Stepwise edits to a nanobody against a MIP18 family-like protein

The target was a MIP18 family-like domain-containing protein from the Patescibacteria group.

Target sequence: MMTKQQVWDKLRKVIDPELKINIVDLGLVYKVTVGKKIHILMTLTSPGCPLAGMFEALVKHALKQLPRIDVDRDVQIELTFDPPWTSDMMSEAAKAELGF

Starting nanobody (the binder), numbered sequentially along the chain: DVQLVESGGGLVQPGGSLRLSCAASGRGFSTRVMGWFRQAPGKAREFVVAILGKHIIYDAVSLEGRFTISRDNAKNTVYLQINSLRPEDTAVYYCASIQNAGYDESELINYVDYWGQGTLVTVSS

A model of the two together, with the target as the first chain:
Amino acid sequence: MMTKQQVWDKLRKVIDPELKINIVDLGLVYKVTVGKKIHILMTLTSPGCPLAGMFEALVKHALKQLPRIDVDRDVQIELTFDPPWTSDMMSEAAKAELGF
Amino acid sequence: DVQLVESGGGLVQPGGSLRLSCAASGRGFSTRVMGWFRQAPGKAREFVVAILGKHIIYDAVSLEGRFTISRDNAKNTVYLQINSLRPEDTAVYYCASIQNAGYDESELINYVDYWGQGTLVTVSS
């Protein structure tokens, strides 16, 4: 049986290729719900980012490692910009690494 | 720094309702995770509900939907609507500012960066 923590752990392995920091430490993942489906509410550093589809693919790829999962059927990724992302949303470790 | 001031606590009868308010100071309120915790006499402080933007991002299932969080960004205020009050809801209720989500709700208390002073809710038995 899959837990919310197992999903969070896999999400921490998804690396933003520009910033070289995982998307959880960047504060890009707002909510994880585990029920009949896994629902991930997330954002991007800007609303005009052309790489939105890339992040969806990276997240689904990371979640394929979970047992007994069909990511195309079982995972829903929702992008939101409410609230818009700010650098204050990063973990203290990520802020330190990027010089904030 | 953020300062949080709760209000709205008091004595109510079982089945009653209260709305708690939390006035926040400081910039960036609209992008902070805000939440409510409570502490009954002799018990550990426990998580109730949290909101980011207009999304309820964590909600304690054991409270059966009787506790509803909302926010008014123009007033820098978070509300907790408490319905169908029971004697076991008697507690000091604390407003909290929480570092960004990325944790299971059981860990959220470890990531609170600012607490209010608390407001007492007493439900008569």

All structures and binding effects described here were computed, and none was measured.

The first step combined Leu52Phe in the binder's CDR2 with Asp104Glu in CDR3. Leu52 had rested against target Tyr30 and Pro83, while Asp104 only grazed target Lys4 and Gln5. After these edits, the binder was predicted to lose affinity relative to the starting design, which remained the running best. No reliable binding pose emerged. A rigid aromatic ring may have fitted poorly where leucine had sat, but the paired edits left the cause open.

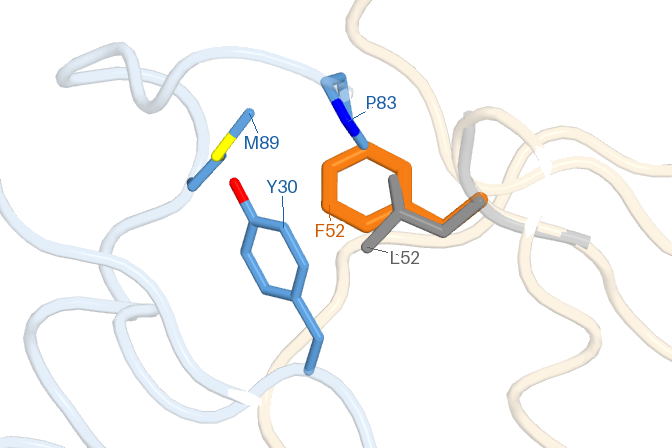
Leu52Phe near target Tyr30, Pro83 and Met89, with the old side chain in gray, the new one in orange and target residues in blue. Here and below, any dashes link polar atoms that lie close in one sampled model; a bond that most other predictions lack is treated as absent in the text.

The second step made His55Phe in CDR2, where the histidine had lain against target Leu41 and hydrogen-bonded to the backbone of target Asp82. With this edit in place, the modelled binder underperformed the running best. Its placement on the target became uncertain. Phenylalanine retains a flat ring but lacks the polar nitrogens of histidine, so the missing hydrogen bond was a plausible cause.

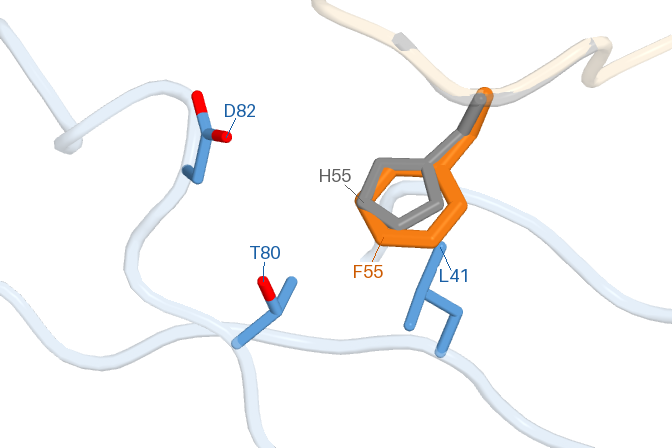
His55Phe with target Leu41, Thr80 and Asp82.

The third step introduced Tyr103Phe in CDR3, at a residue in marginal contact with target Arg12. The edit neither helped nor hurt predicted binding and was not kept. Phe103 formed no lasting contact, suggesting that the tyrosine hydroxyl had contributed little.

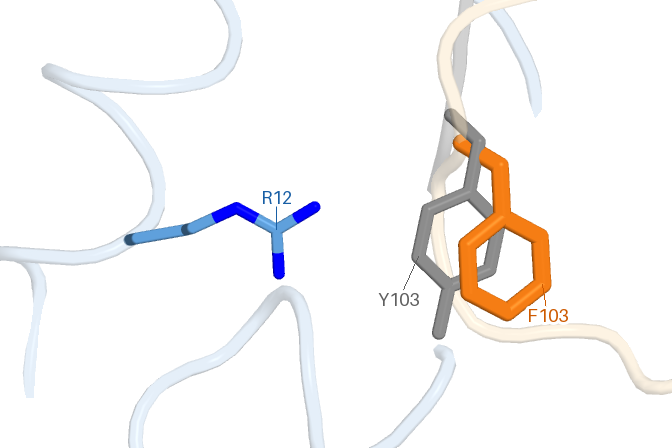
Tyr103Phe beside target Arg12.

The fourth step made Ala101Pro in CDR3. The alanine had only brushed target Trp8, Val29 and Tyr30. The resulting complex was predicted to be tighter, and this design became the running best. Pro101 settled against target Gly27, Tyr30 and Met89, and the neighbouring binder residue Asn100 gained contact with target Met90. Proline adds a compact nonpolar ring and restricts the backbone, so it probably both filled this site and steadied the loop.

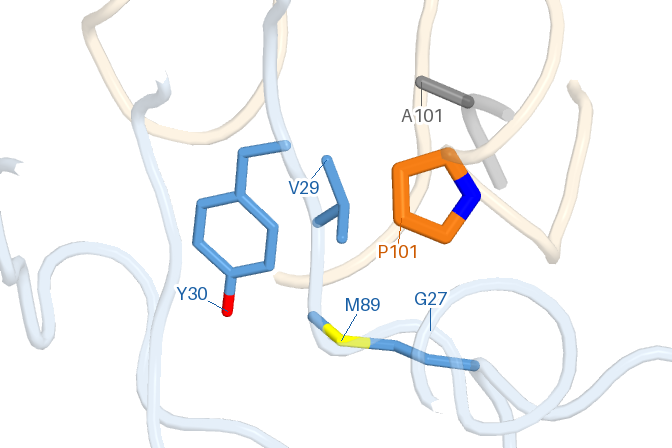
Ala101Pro with target Gly27, Val29, Tyr30 and Met89.

The fifth step paired Ile56Asp in CDR2 with Pro101Phe. The backbone of Ile56 had hydrogen-bonded to target Lys31, and Pro101 had met target Gly27, Tyr30 and Met89. The binder carrying both edits fell far below the running best in predicted binding. No dependable pose was found. A charge at a formerly nonpolar position and a bulky ring in place of proline could each have disturbed the fit.

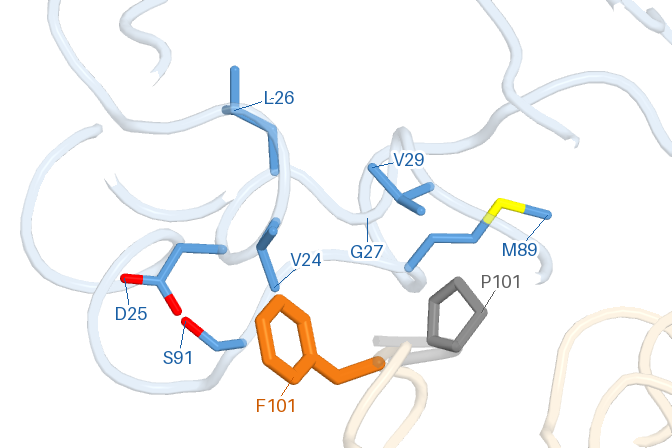
Pro101Phe with target Val24, Asp25, Leu26, Gly27, Val29, Met89 and Ser91.

The sixth step combined Pro101Ala with Gly102Ala, replacing that same proline and an adjacent glycine whose backbone had hydrogen-bonded to target Arg12. After these edits, computed affinity was lower than for the running best. Ala101 held no steady contact, Ala102 merely skimmed target Trp8, and Asn100 left target Met90, although binder Tyr103 now leaned on Arg12. Undoing the fourth step could have been enough to explain the loss, so the effect of Gly102Ala remained unclear.

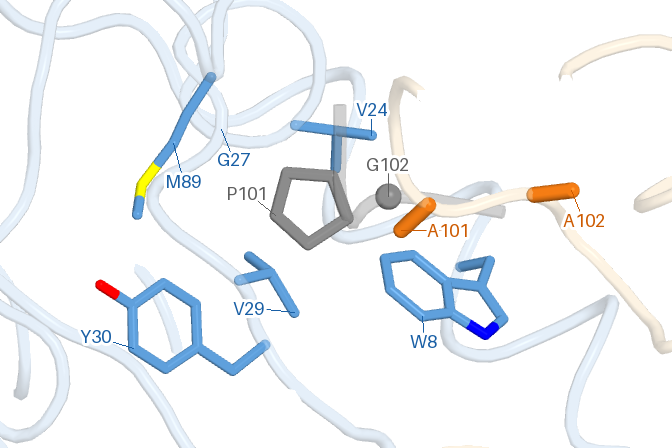
Pro101Ala and Gly102Ala with target Trp8, Val24, Gly27, Val29, Tyr30 and Met89.

The seventh step made Pro101Leu alone, again changing the residue that lay against target Gly27, Tyr30 and Met89. With leucine in place, the binder was expected to underperform the running best by a wide margin. Leu101 reached only Tyr30, and Asn100 again lost target Met90. Nonpolar character was evidently insufficient, and the site appeared to depend on the compact shape or constrained backbone of proline.

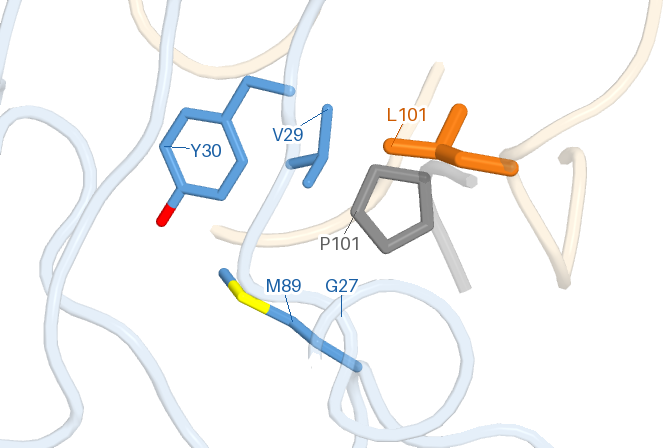
Pro101Leu with target Gly27, Val29, Tyr30 and Met89.

The eighth step introduced Asn100Ile and Glu105Asp in CDR3. Asn100 had hydrogen-bonded to the backbone of target Val24, Asp25 and Met89 and lain against Met89, Met90 and Ser91, while Glu105 had formed a salt bridge with target Lys4. Together the edits severely hurt predicted binding. Ile100 retained only Ser91, Asp105 had no persistent partner, and Pro101 lost target Gly27. Isoleucine cannot replace the hydrogen bonds of an amide, and aspartate has less reach than glutamate, so either edit could have contributed.

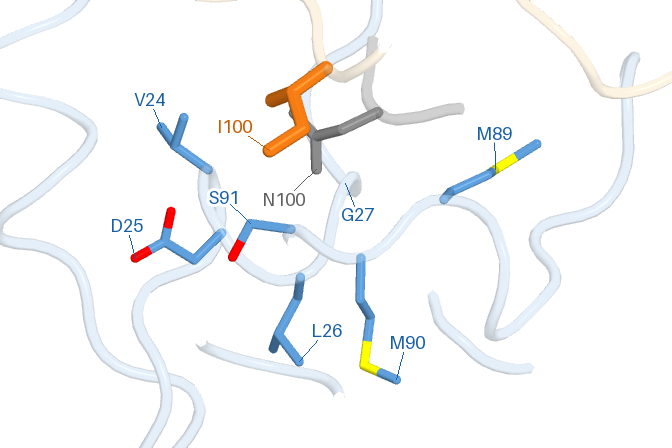
Asn100Ile with target Val24, Asp25, Leu26, Gly27, Met89, Met90 and Ser91.

The ninth step combined Ile56Leu with Pro101Ser, at the residues that had respectively bonded to target Lys31 through the backbone and rested on target Gly27, Tyr30 and Met89. The modelled complex was looser than with the running best. Leu56 lay against target Tyr30 and Leu41, while Ser101 made no stable contact. Binder His55 also lost a hydrogen bond to target Thr80, Ile57 left Lys31, and Asn100 left Met90. The result agreed with the other replacements of proline, although a share from Leu56 could not be excluded.

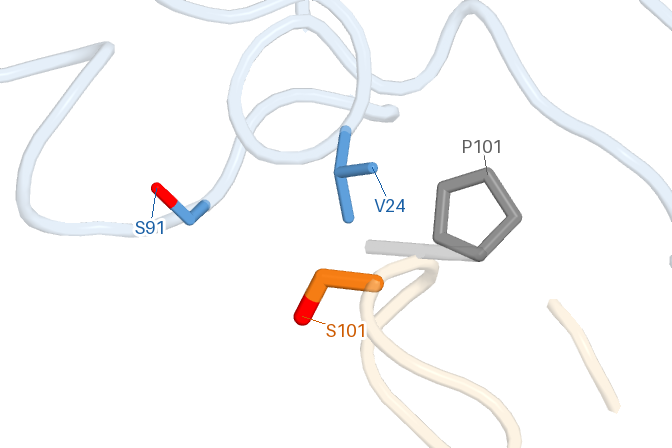
Pro101Ser with target Val24 and Ser91, the old binder superimposed on the new pose.

The tenth step made Gly102Phe, at the glycine whose backbone had bonded to target Arg12. This binder fell short of the running best in predicted binding. Phe102 found no consistent partner, and Pro101 came away from target Gly27 and Tyr30, although Tyr103 gained contact with Arg12. The loop probably needed the small size or backbone freedom of glycine to seat the adjacent proline.

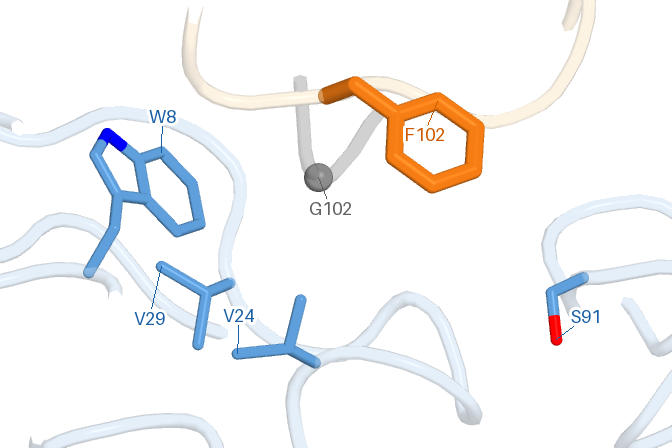
Gly102Phe with target Trp8, Val24, Val29 and Ser91.

The eleventh step introduced Tyr58Val in CDR2, where the tyrosine had made only glancing contact with target Trp8. After the edit, predicted affinity was about level with the running best, and tyrosine was retained. Val58 did not engage the target steadily, so the large ring appeared to have added little.

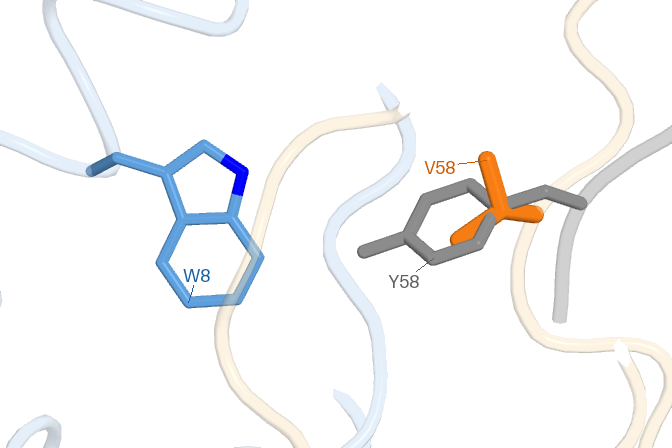
Tyr58Val beside target Trp8.

The twelfth step made Asp104Glu alone. In the running best, Asp104 had formed a salt bridge with target Lys4. With glutamate in place, the modelled binder roughly matched the running best, and the edit was not adopted. Glu104 lay along target Gln5 and Trp8, while the Gly102 bond to Arg12 and the Glu105 salt bridge to Lys4 disappeared. The new packing may have offset these losses. This result also pointed to Leu52Phe as the likelier cause of the decline in the first step.

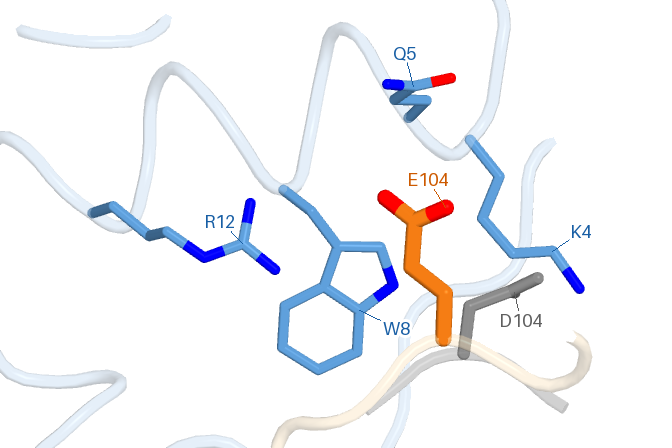
Asp104Glu with target Lys4, Gln5, Trp8 and Arg12.

The thirteenth step paired Ile56Val with Asp113Arg in CDR3. Ile56 had bonded to target Lys31 through its backbone, whereas Asp113 had no regular contact with the target. The pair helped predicted binding, and both edits entered the running best. Val56 preserved the backbone bond, and Arg113 formed a salt bridge with target Glu92, despite lying near the like-charged target Lys95. Binder Asp104 gained contact with target Gln5, and His55 lost its bond to Thr80. The new charge pair offered a plausible explanation, but neither edit was tested alone.

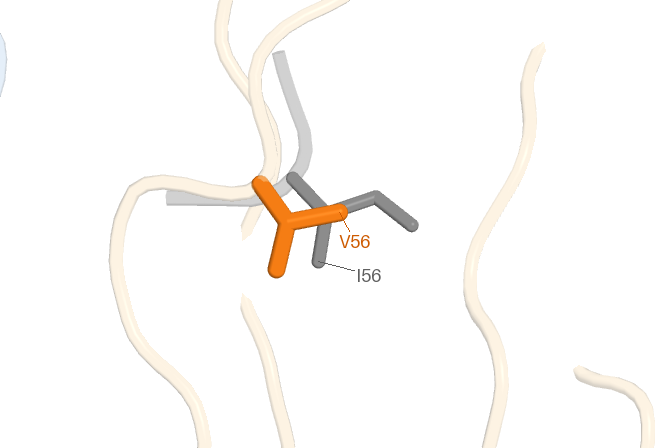
Ile56Val, with no target residue close enough to be drawn.

The fourteenth step made Tyr103Gln, at a residue that had lightly touched target Trp8, Arg12 and Ser91. The complex was computed to be tighter, and the design became the running best. Gln103 itself only grazed target Gln5, Trp8 and Arg12, but its neighbours gained hydrogen bonds: Asn100 to the backbone of target Tyr30, and the backbones of Pro101 and Asp104 to target Arg12 and Gln5, respectively. Binder Thr31 and Asn100 lost packing against target Met89, and binder Lys54 lost a salt bridge to target Asp82. Because phenylalanine had made no difference here, exchanging the ring for a flexible polar chain may have let the loop settle more favorably.

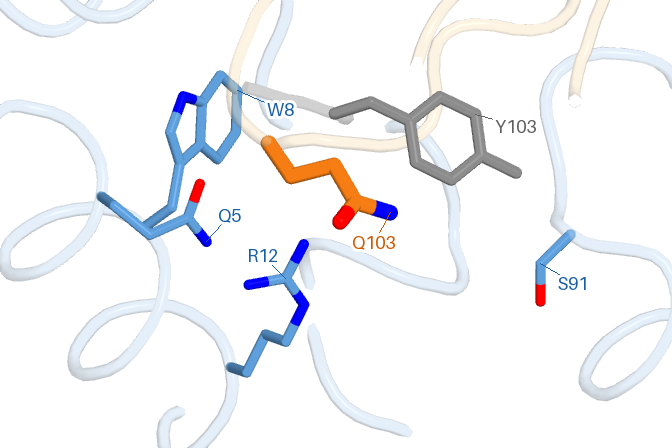
Tyr103Gln with target Gln5, Trp8, Arg12 and Ser91.

The fifteenth step introduced Asp104Leu, at the residue whose backbone now bonded to target Gln5. The binder carrying it was predicted to bind less well than the running best. Leu104 rested on target Gln5 and Trp8, and Asn100 and Pro101 regained packing against target Met89, Met90 and Gly27. However, their hydrogen bonds to Tyr30 and Arg12 were lost, as was the Glu105 salt bridge to Lys4. Since glutamate had been tolerated earlier, an acidic or at least polar side chain seemed better suited to this position near target Lys4.

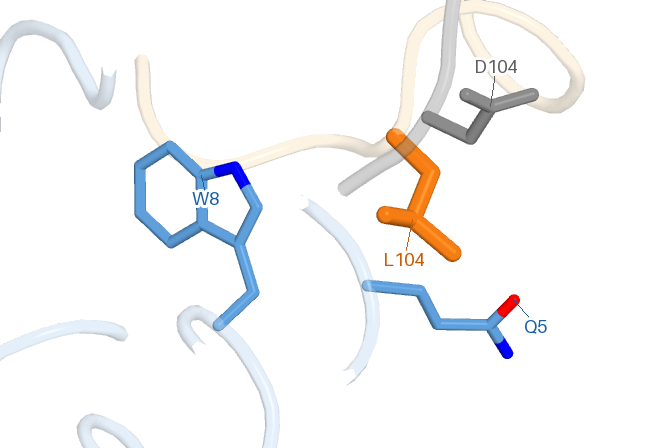
Asp104Leu with target Gln5 and Trp8.

The sixteenth step made Gly53Ala in CDR2, where the glycine had been in slight contact with target Pro83. After this edit, predicted affinity dropped below that of the running best. Ala53 only brushed target Asp82 and Pro83, but the pose shifted. Contact with target Leu41 passed from His55 to Val56, and the backbone bond to target Lys31 passed from Val56 to Ile57, which lost its packing there. Tyr58 gained a bond to the backbone of target Tyr30. The added methyl group probably pushed CDR2 into a less favorable alignment.

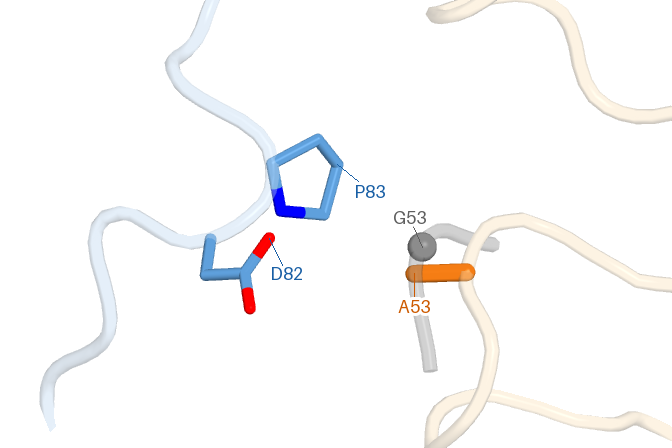
Gly53Ala with target Asp82 and Pro83.

The best design overall came from the fourteenth step and carried Ile56Val, Ala101Pro, Tyr103Gln and Asp113Arg. It was predicted to bind far better than the starting nanobody, with a confidently modelled interface.

Final sequence: DVQLVESGGGLVQPGGSLRLSCAASGRGFSTRVMGWFRQAPGKAREFVVAILGKHVIYDAVSLEGRFTISRDNAKNTVYLQINSLRPEDTAVYYCASIQNPGQDESELINYVRYWGQGTLVTVSS

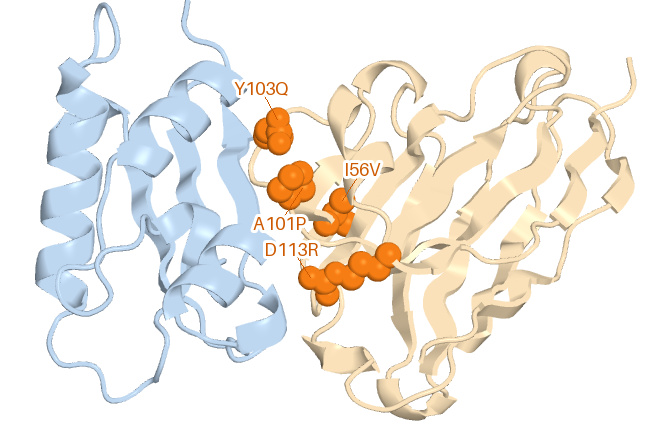
The whole final complex, with the target in pale blue, the binder in pale orange and the side chains that differ from the start as orange spheres.

Overall, the predictions favored a binder that combined compact packing with hydrogen bonds involving the backbone. Binder Thr31 in CDR1 lay against target Pro83, Pro84 and Thr86. In CDR2, the preferred residues were leucine at 52 against target Tyr30 and Pro83, glycine at 53, and histidine at 55, which could both contact Leu41 and bond to the Asp82 backbone. Val56 and Ile57 engaged target Lys31, while position 58 tolerated a smaller side chain.

In CDR3, the predictions favored amides at 99 and 100, bonded to the backbone of target Met89 and Tyr30, followed by proline at 101 and glycine at 102, whose backbones met target Arg12. Glutamine was preferred to an aromatic ring at 103, and acidic residues suited 104 and 105 near target Gln5 and Lys4. Arg113 finally bonded to the backbone of target Asp88, still close to Lys95, although its benefit was never separated from that of Val56. The changes to avoid were replacing Pro101, enlarging Gly53 or Gly102, and putting purely nonpolar side chains at 55 or 104. Phe52, Asp56, Ile100 and Asp105 were also disfavored, with less certainty because each was tried only alongside another edit.